Target, a NUDIX hydrolase from Streptomyces: MDDDARRAWSRTVAYFRCLDEHATHRHHFRHTDEDGNHWYFEAVPDRDELVVIKQPEVTGSGRLLRYSWQHLEDAHGFLTDQPIDPAEDPVETVTAEEFGRVWAG

Starting binder, a 123-residue nanobody: EVQLVESGGGVVQPGRSLRLSCAASGFKFGWYAMHWVRQAPGKGLEWIGNIRRLLGANYNPSLKSLVTISRDDSTNTLYLQMNSLRAEDTAIYYCARNSSPSGSPDVDYFAYWGKGTLVTVSS

Predicted complex (target, then binder):
């Protein structure tokens, strides 16, 4: 990883970490794909956007993938930087309890 | 329904450049890692690379110097720029998406594929 990429990565970690540590309200969503699989998101407000700060996924093989400021990406995927728009996006609201169970694995 | 449509293929002389496009519809394009894969005649599938939000594109090491992947989320389009094309780059080129918002480079886990666009490098 070159120096410019390392600095960009560090700024990105700091941004998401700050949102996670200072959030006053958290929203939880599930996205159901065309095959009926579910992905989950924890999002927090940043200005007029809902920014995803935690993203658990259970793959078809049963592997749990977790993305957050502590683990932004790997060979399998990455934390989305697309904010959630509940009015336009294919998501449904879920409880913090349901999200927490998925996140804990 | 998820649709991926590649275009930009054709016959091109060795040493030239070519830019392929993949038009995506039926899903929120910006949520997913997007992949390029090719298949030369009589060969297996060869993963070219993907593109991610924060660390950019990740490439097959054997192709890294020859290709550039980019995406335009405002037009739901994935691009593959190929430079200094050789006869061995003749292949059908596919774009693909995983089933999840993030993605594995393992082609066995690609849920959605385009029909491909043929690139023939020939004098």
């Amino acid at each position: 990883m070159d120096d410019d990429a390392r600095r960009a990565w560090s700024r990105t970690v700091a941004y998401f970490r700050c949102l996670d540590e200072h959030a006053t309200h958290r929203h939880h969503f599930r996205h159901t794909d065309e095959d009926g699989n579910h992905w989950y998101f924890e999002a927090v407000p940043d200005r007029d956007e809902l920014v995803v700060i935690k993203q658990p996924e259970v793959t078809g093989s049963g592997r749990l993938l977790r993305y957050s400021w502590q683990h932004l990406e790997d060979a399998h995927g990455f934390l989305t930087d697309q904010p959630i728009d509940p009015a336009e996006d294919p998501v449904e609201t879920v409880t913090a309890e349901e999200f927490g169970r998925v996140w804990a694995g | 329904e998820v649709q991926l449509v590649e275009s930009g293929g054709g016959v091109v002389q060795p040493g030239r450049s070519l830019r392929l496009s993949c038009a995506a519809s039926g899903f929120k394009f910006g949520w997913y890692a997007m992949h390029w894969v090719r298949q030369a005649p009589g060969k297996g599938l060869e993963w070219i690379g993907n593109i991610r939000r924060l660390l950019g594109a990740n490439y097959n090491p054997s192709l890294k110097s020859l290709v550039t992947i980019s995406r335009d989320d405002s037009t739901n389009t994935l691009y593959l720029q190929m430079n200094s094309l050789r006869a061995e780059d003749t292949a059908i080129y596919y774009c693909a998406r995983n089933s999840s918002p993030s993605g594995s480079p393992d082609v066995d886990y690609f849920a959605y594929w385009g029909k491909g666009t043929l690139v023939t490098v020939s004098s």

The site combined a helix, several strands and acidic loops. The nanobody's first binding loop, CDR1, set Trp31 against target His31 and Phe41. CDR2 brought leucines to the helix at target Trp9 and Thr12, and arginines to target Glu73 and Asp81. CDR3 reached target Glu34, Trp39 and His76.

All structures and effects here came from computational predictions of the interface, not from measurements. Numbering is sequential along each chain rather than by an antibody scheme, and residues belong to the binder unless marked as the target's. Each candidate was compared with the baseline, the best design up to that point.

## Candidate 1: Pro101 to Ser

Mutating Pro101 to Ser in CDR3 increased predicted affinity. Proline had rested against target Trp39. Serine kept that contact, added one with target Phe78 and hydrogen-bonded to its backbone, which a proline side chain cannot do. Neighbouring Ser100 also gained a bond to the backbone of target His76, suggesting that a more flexible, polar loop fitted better. This became the baseline.

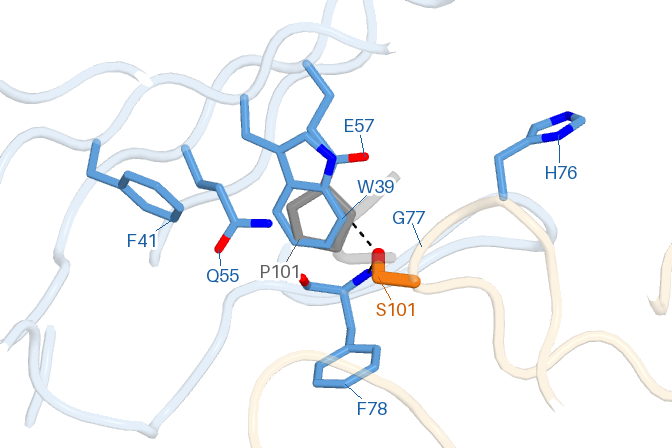
Pro101 to Ser, with the old side chain gray, the new one orange and target residues, including Trp39 and Phe78, blue. Each close-up shows one of several predicted models, with close polar atoms joined by dashes; the text counts only contacts that most of the models share.

## Candidate 2: Tyr109 to Gly

Changing Tyr109 to Gly, further along CDR3, gave a predicted gain. Neither residue made a consistent contact with the target, so the contacts did not explain the result. The mutation was carried forward with Ser101.

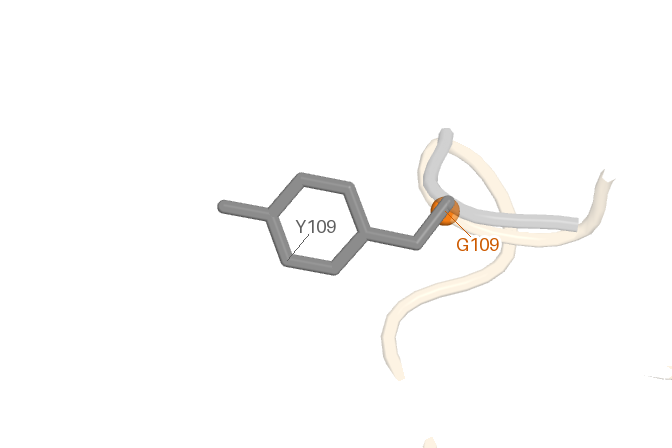
Tyr109 to Gly, with no target residue near enough to be drawn.

## Candidate 3: Gly30 to Leu

Gly30 to Leu in CDR1 was predicted to be strongly deleterious. The glycine backbone had hydrogen-bonded to target Gln82, whereas the mutant could not be placed reliably on the target. The loop may have needed glycine's small size or backbone freedom, and Gly30 stayed.

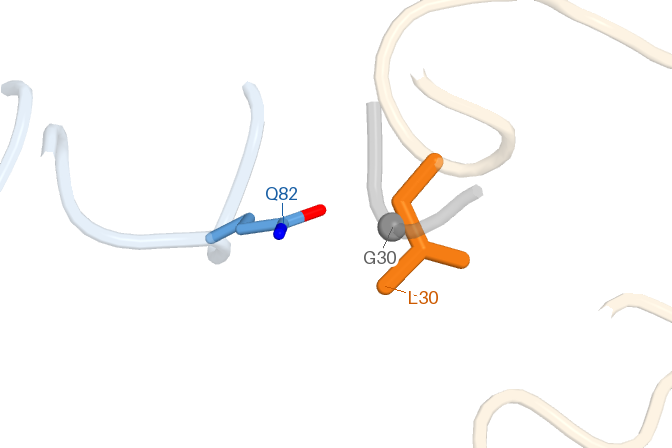
Gly30 to Leu beside target Gln82.

## Candidate 4: Arg53 to Lys

Arg53 to Lys in CDR2 decreased predicted affinity and was dropped. Arginine had lain against target Asp81 and Gln82, forming a salt bridge with the aspartate and a hydrogen bond to its backbone. Lysine merely touched target Asp81. Positive charge alone was apparently insufficient, perhaps because arginine's broad guanidinium group can engage side chain and backbone together.

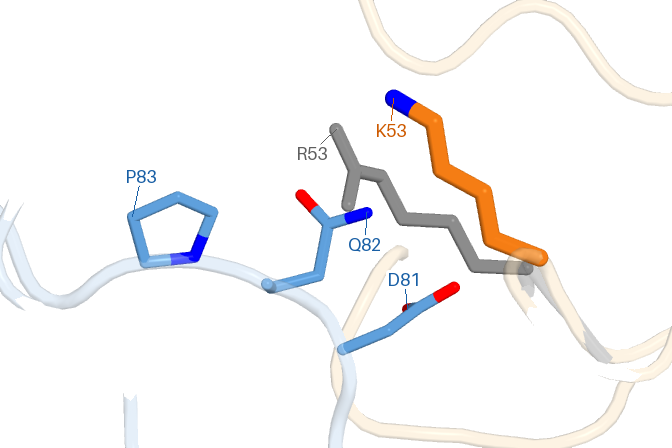
Arg53 to Lys near target Asp81, Gln82 and Pro83.

## Candidate 5: Ser99 to Asp

Ser99 to Asp in CDR3 brought a large predicted loss. Both residues sat against target Asp35, so the mutation probably forced like charges together. A new hydrogen bond from its backbone to target Asn37 did not compensate, and Arg53 and Leu54 lost hydrogen bonds to target Asp81. Serine was retained.

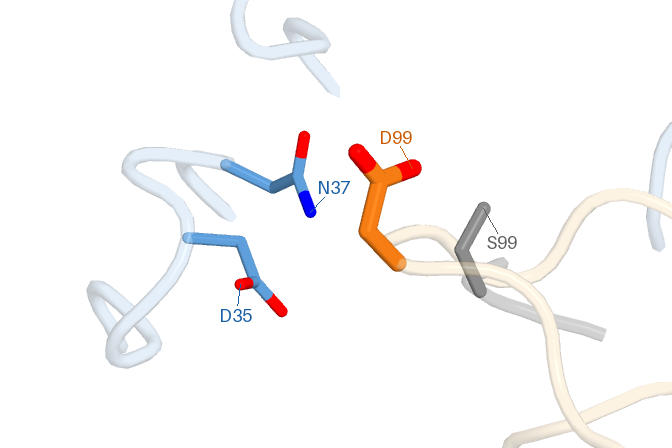
Ser99 to Asp beside target Asp35 and Asn37.

## Candidate 6: Ala33 to Tyr and Asn98 to Gln

Together, Ala33 to Tyr in CDR1 and Asn98 to Gln in CDR3 increased predicted affinity greatly. Alanine had only grazed target Phe78. Tyrosine lay against target His76, Gly77 and Phe78, and hydrogen-bonded to target Glu73 and the backbone of target Asp74 and Gly77. Asn98 had lacked a stable partner, but glutamine, one methylene longer, bonded to the backbone of target Ala75.

The binder also shifted: Arg52 lost its salt bridge to target Glu73, which now bonded to the Arg53 backbone, and Leu54 reached target Trp9. Both new side chains gripped the same target loop, though this comparison could not divide the credit. The pair joined the baseline.

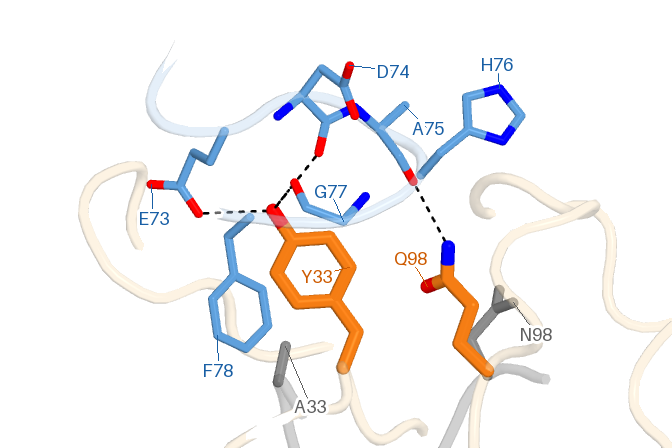
Ala33 to Tyr and Asn98 to Gln along target Glu73 through Phe78.

## Candidate 7: Ser101 to Val

Ser101 to Val underperformed in silico and was set aside. In the shifted pose, serine touched target Thr59, and valine did too. However, Tyr32 lost its hydrogen bond to target Asp33, and Ser99 lost contacts with target Asp35 and Asn37. The branched, nonpolar side chain may have disturbed the surrounding loops.

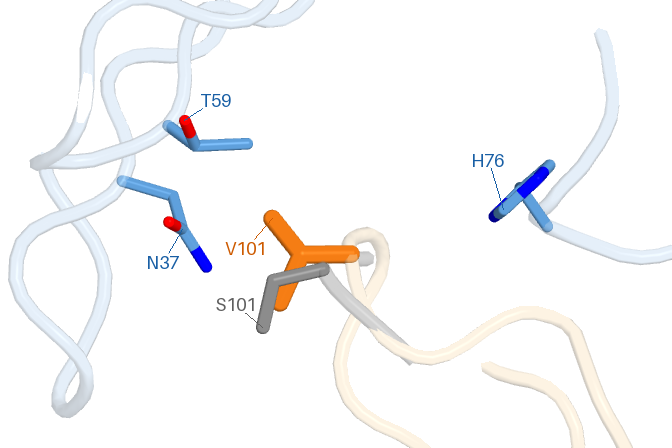
Ser101 to Val near target Asn37, Thr59 and His76.

## Candidate 8: Tyr33 to Gly and Ser101 to Pro

Combining Tyr33 to Gly with Ser101 to Pro was expected to hurt badly. Glycine gave up tyrosine's hydrogen bonds and only brushed target Phe78. Proline still touched target Thr59, but Ser99 again lost its hold on target Asp35 and Asn37. The missing ring was a plausible cause, although either mutation could have contributed. Neither was kept.

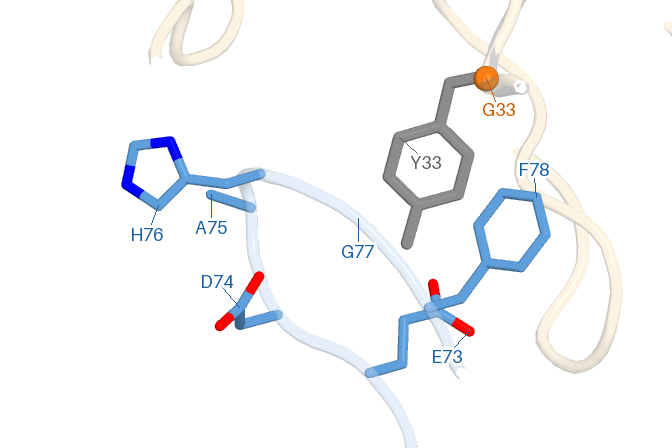
Tyr33 to Gly facing target Glu73 through Phe78.

## Candidate 9: Leu54 to Lys and Ser99 to Gln

With Leu54 to Lys in CDR2 and Ser99 to Gln, predicted affinity fell sharply. Leucine had nestled against target Trp9 and Thr12, its backbone bonded to target Glu73. Lysine left the helix and made only a backbone bond to target Asp81. Glutamine exchanged serine's hydrogen bond to target Asn37 for one to target Asp35. Both lost hydrophobic packing and added bulk in CDR3 may have mattered, and the baseline stood.

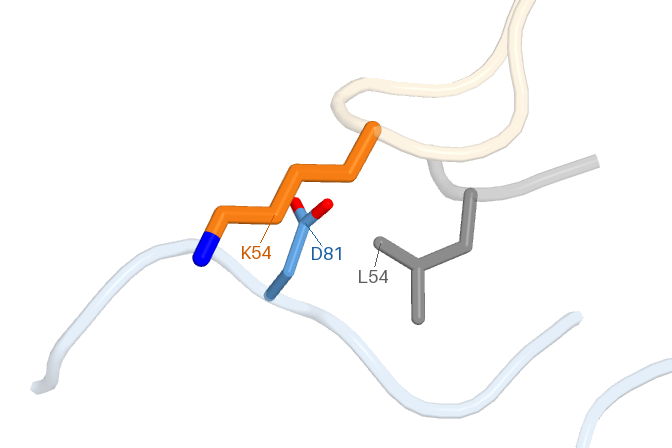
Leu54 to Lys near target Asp81, with the old binder laid onto the new pose.

## Candidate 10: Tyr32 to Val

Tyr32 to Val in CDR1 produced a large predicted loss. Valine preserved packing against target Trp39 but had no hydroxyl to bond with target Asp33. Arg97 also lost its salt bridges to target Glu34 and Asp35, suggesting that tyrosine helped seat the binder on this acidic stretch. Tyr32 remained.

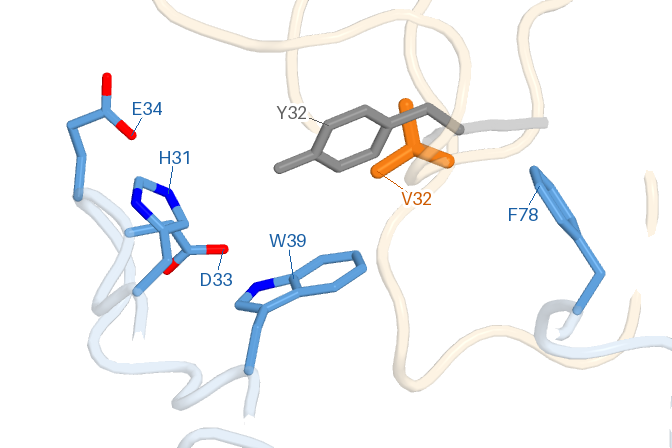
Tyr32 to Val near target Asp33, Glu34 and Trp39.

## Candidate 11: Tyr33 to Phe

Tyr33 to Phe was predicted to be highly deleterious and was discarded. The ring still lay against target His76, Gly77 and Phe78, but the hydrogen bonds to target Glu73, Asp74 and Gly77 disappeared. Because the two residues differ only by a hydroxyl, this was good evidence that the position needed polar bonding beyond what an aromatic ring offered.

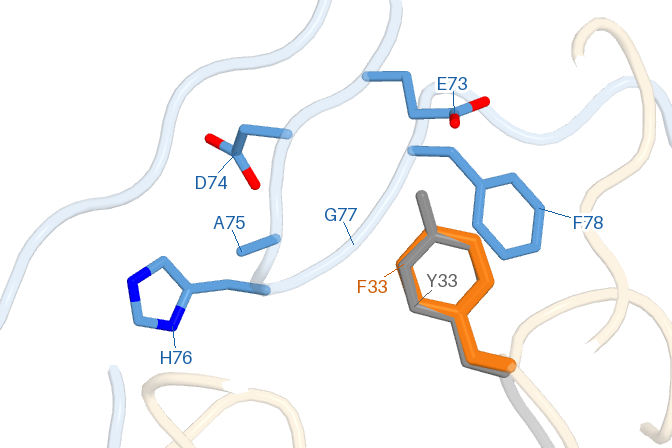
Tyr33 to Phe against target Glu73 through Phe78.

## Candidate 12: Trp31 to Ile

Trp31 to Ile in CDR1 decreased predicted affinity steeply. Tryptophan had spanned target His31, Trp39, Phe41, Thr80, Gln82 and Pro90, while isoleucine reached only target Trp39, Phe41 and Thr80. A smaller aliphatic group apparently could not cover this broad patch as the flat indole ring did, and Trp31 stayed.

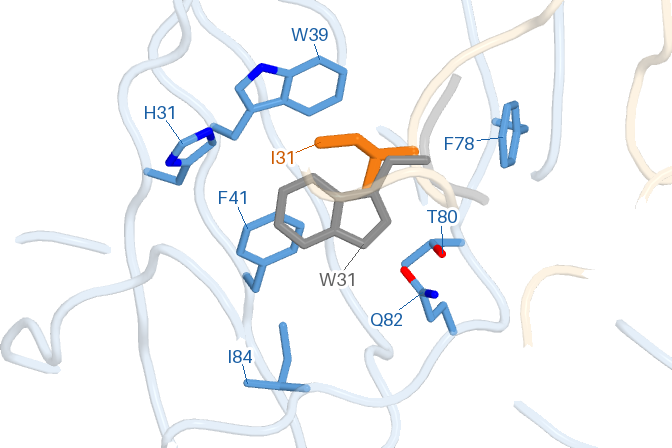
Trp31 to Ile among target His31, Trp39, Phe41 and Thr80.

## Candidate 13: Trp31 to Leu and Ser101 to Asn

The pairing of Trp31 to Leu and Ser101 to Asn underperformed in silico by a wide margin. Leucine covered the same reduced patch as isoleucine, and asparagine only skimmed the surface around target Asn37 and Thr59. The result fitted a need for tryptophan's area without isolating it. The baseline was unchanged.

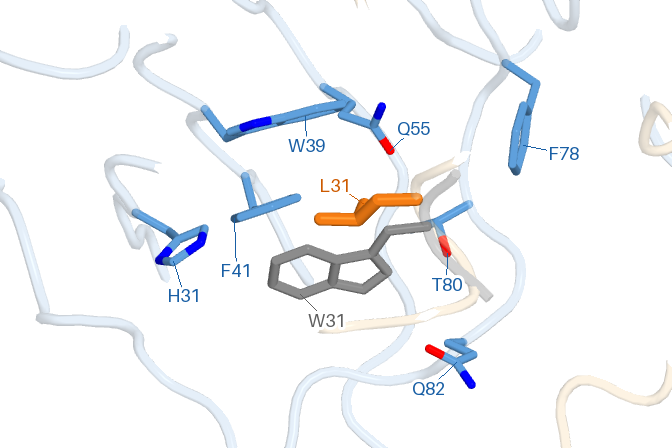
Trp31 to Leu among target His31, Trp39, Phe41 and Thr80.

## Candidate 14: Tyr33 to Phe and Arg97 to Gln

Tyr33 to Phe with Arg97 to Gln in CDR3 gave a predicted loss and was not adopted. Phenylalanine again packed without hydrogen bonding, and glutamine gave up the salt bridges to target Glu34 and Asp35. Yet the loss was milder than with Phe33 alone. The contacts did not clearly explain why, and the result cautioned against treating those salt bridges as essential.

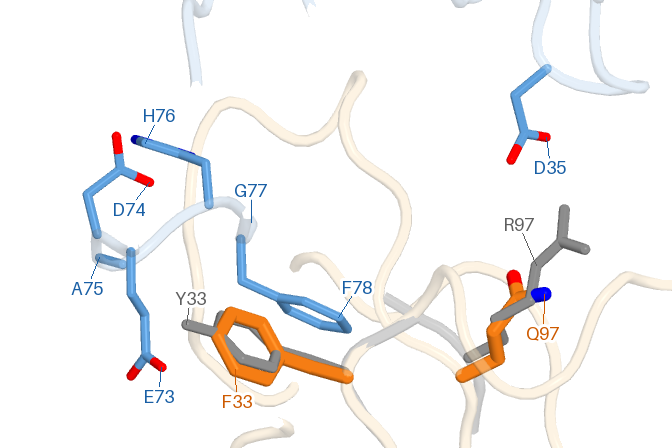
Tyr33 to Phe and Arg97 to Gln with target Asp35 and Glu73 through Phe78.

## Candidate 15: Trp31 to Ile and Leu54 to Glu

Trp31 to Ile plus Leu54 to Glu was expected to hurt severely, and neither was carried forward. Isoleucine again covered less surface, while glutamate lost leucine's contacts with target Trp9, Thr12 and Glu73. A negative charge probably suited this acidic neighbourhood poorly, but Ile31 alone had already caused a large predicted loss, leaving glutamate's share uncertain.

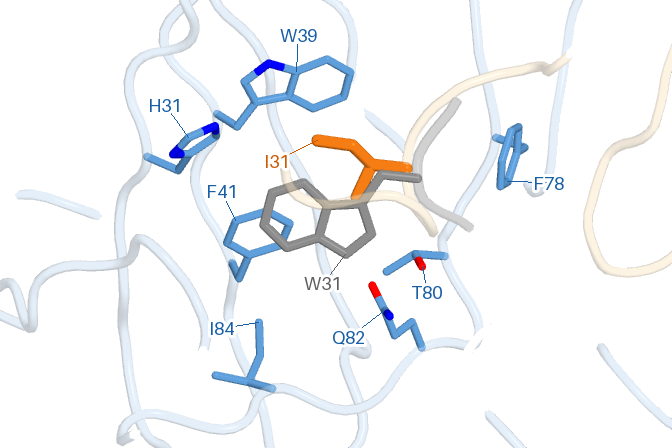
Trp31 to Ile near target Trp39, Phe41, Thr80 and Gln82.

## Candidate 16: Trp31 to Thr

After mutation of Trp31 to Thr, predicted affinity dropped far below the baseline. No dependable binding arrangement emerged, so threonine's contacts could not be read. Being small and polar, it presumably replaced little of tryptophan's packing around target Trp39 and Phe41. The mutation was rejected.

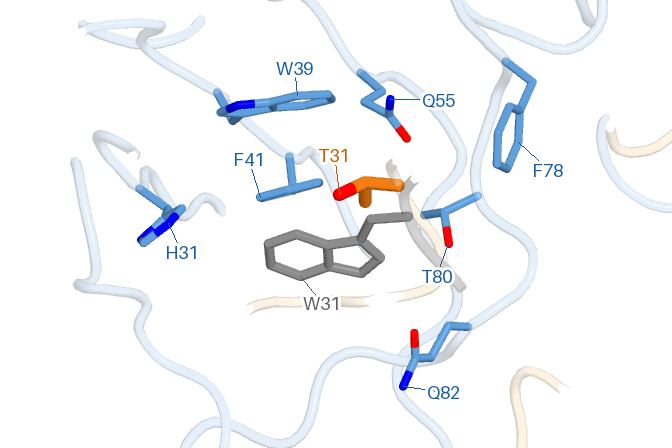
Trp31 to Thr with target His31, Trp39 and Phe41.

## Candidate 17: Ser99 to Ile

Ser99 to Ile was predicted to be strongly deleterious. Isoleucine still touched target Asp35 but could not supply serine's hydrogen bond to target Asn37. Taken with the aspartate and glutamine candidates, this suggested a preference for a small, uncharged polar residue, and serine stayed.

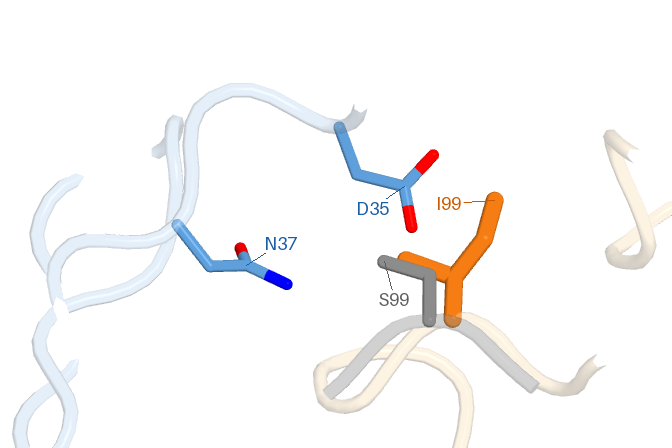
Ser99 to Ile beside target Asp35 and Asn37.

## Candidate 18: Gln98 to Leu

Gln98 to Leu caused a large predicted loss and was dropped. Glutamine had bonded to the backbone of target Ala75, whereas leucine made only glancing contact with target Asp35. Ser99 and Ser100 also lost side-chain bonds to target Asn37 and Glu57, respectively. Since leucine is of similar size, the amide was probably what mattered.

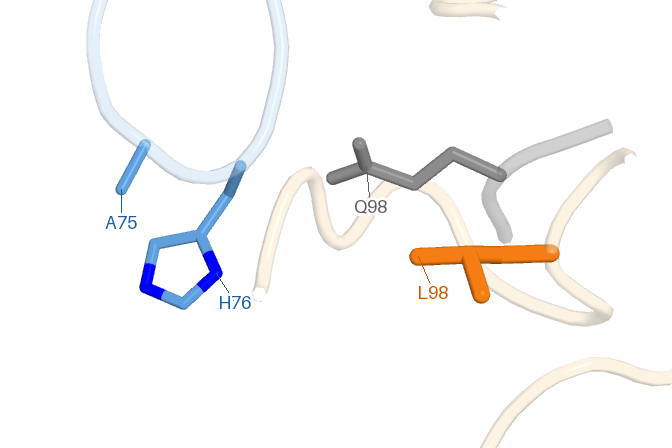
Gln98 to Leu near target Ala75 and His76.

## Candidate 19: Leu54 to Asn and Gln98 to Phe

Leu54 to Asn with Gln98 to Phe greatly underperformed in silico. Asparagine left the target helix and scarcely reached target Asp81, while phenylalanine lost the bond to target Ala75 and found no lasting partner. Each mutation reversed the polarity that seemed to suit its position, though their effects could not be separated. Neither was kept.

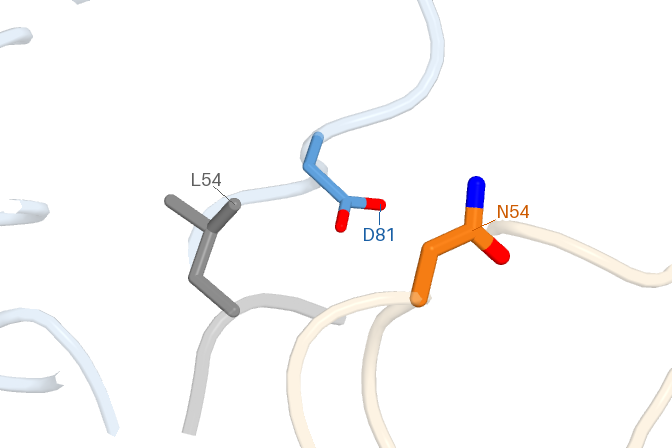
Leu54 to Asn near target Asp81, with the old binder laid onto the new pose.

## The final design and its lessons

The best design was candidate 6, which carried Ala33 to Tyr, Asn98 to Gln, Pro101 to Ser and Tyr109 to Gly. It showed a large predicted gain over the start, and its interface was modelled with confidence.

Final sequence: EVQLVESGGGVVQPGRSLRLSCAASGFKFGWYYMHWVRQAPGKGLEWIGNIRRLLGANYNPSLKSLVTISRDDSTNTLYLQMNSLRAEDTAIYYCARQSSSSGSPDVDGFAYWGKGTLVTVSS

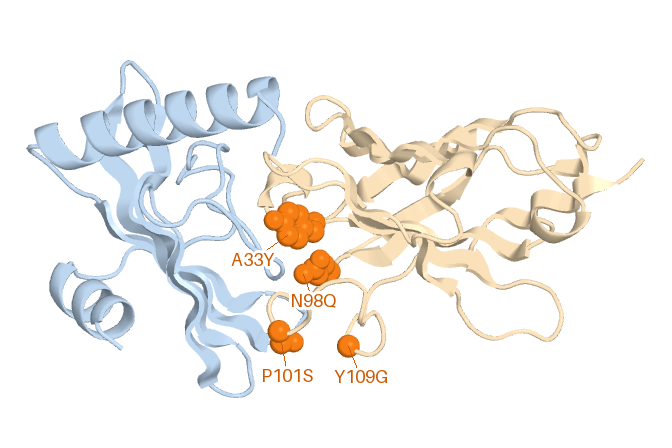
The final complex, with the target pale blue, the binder pale orange and side chains that differ from the start as orange spheres.

The predictions favored an aromatic CDR1 at the heart of the interface. Trp31 supplied a broad ring for the patch around target Trp39 and Phe41, Tyr32 reached target Asp33, and Tyr33 offered both ring and hydroxyl to the target loop from Glu73 to Phe78. In CDR3 they favored uncharged polar side chains: an amide at Gln98 long enough to reach the target backbone, and small hydroxyl groups at Ser99 and Ser101. Gly109 was preferred to tyrosine for reasons the contacts left open. In CDR2, arginine suited position 53 better than lysine opposite target Asp81, and hydrophobic Leu54 appeared to suit the helix, although it was only ever mutated alongside another residue.

The predictions argued against shrinking Trp31, stripping the hydrogen-bonding groups from positions 32, 33, 98 or 99, adding bulk at Gly30, or placing an acid beside target Asp35. Even conservative swaps were disfavored when they removed specific bonds to this target's acidic side chains and exposed loop backbone.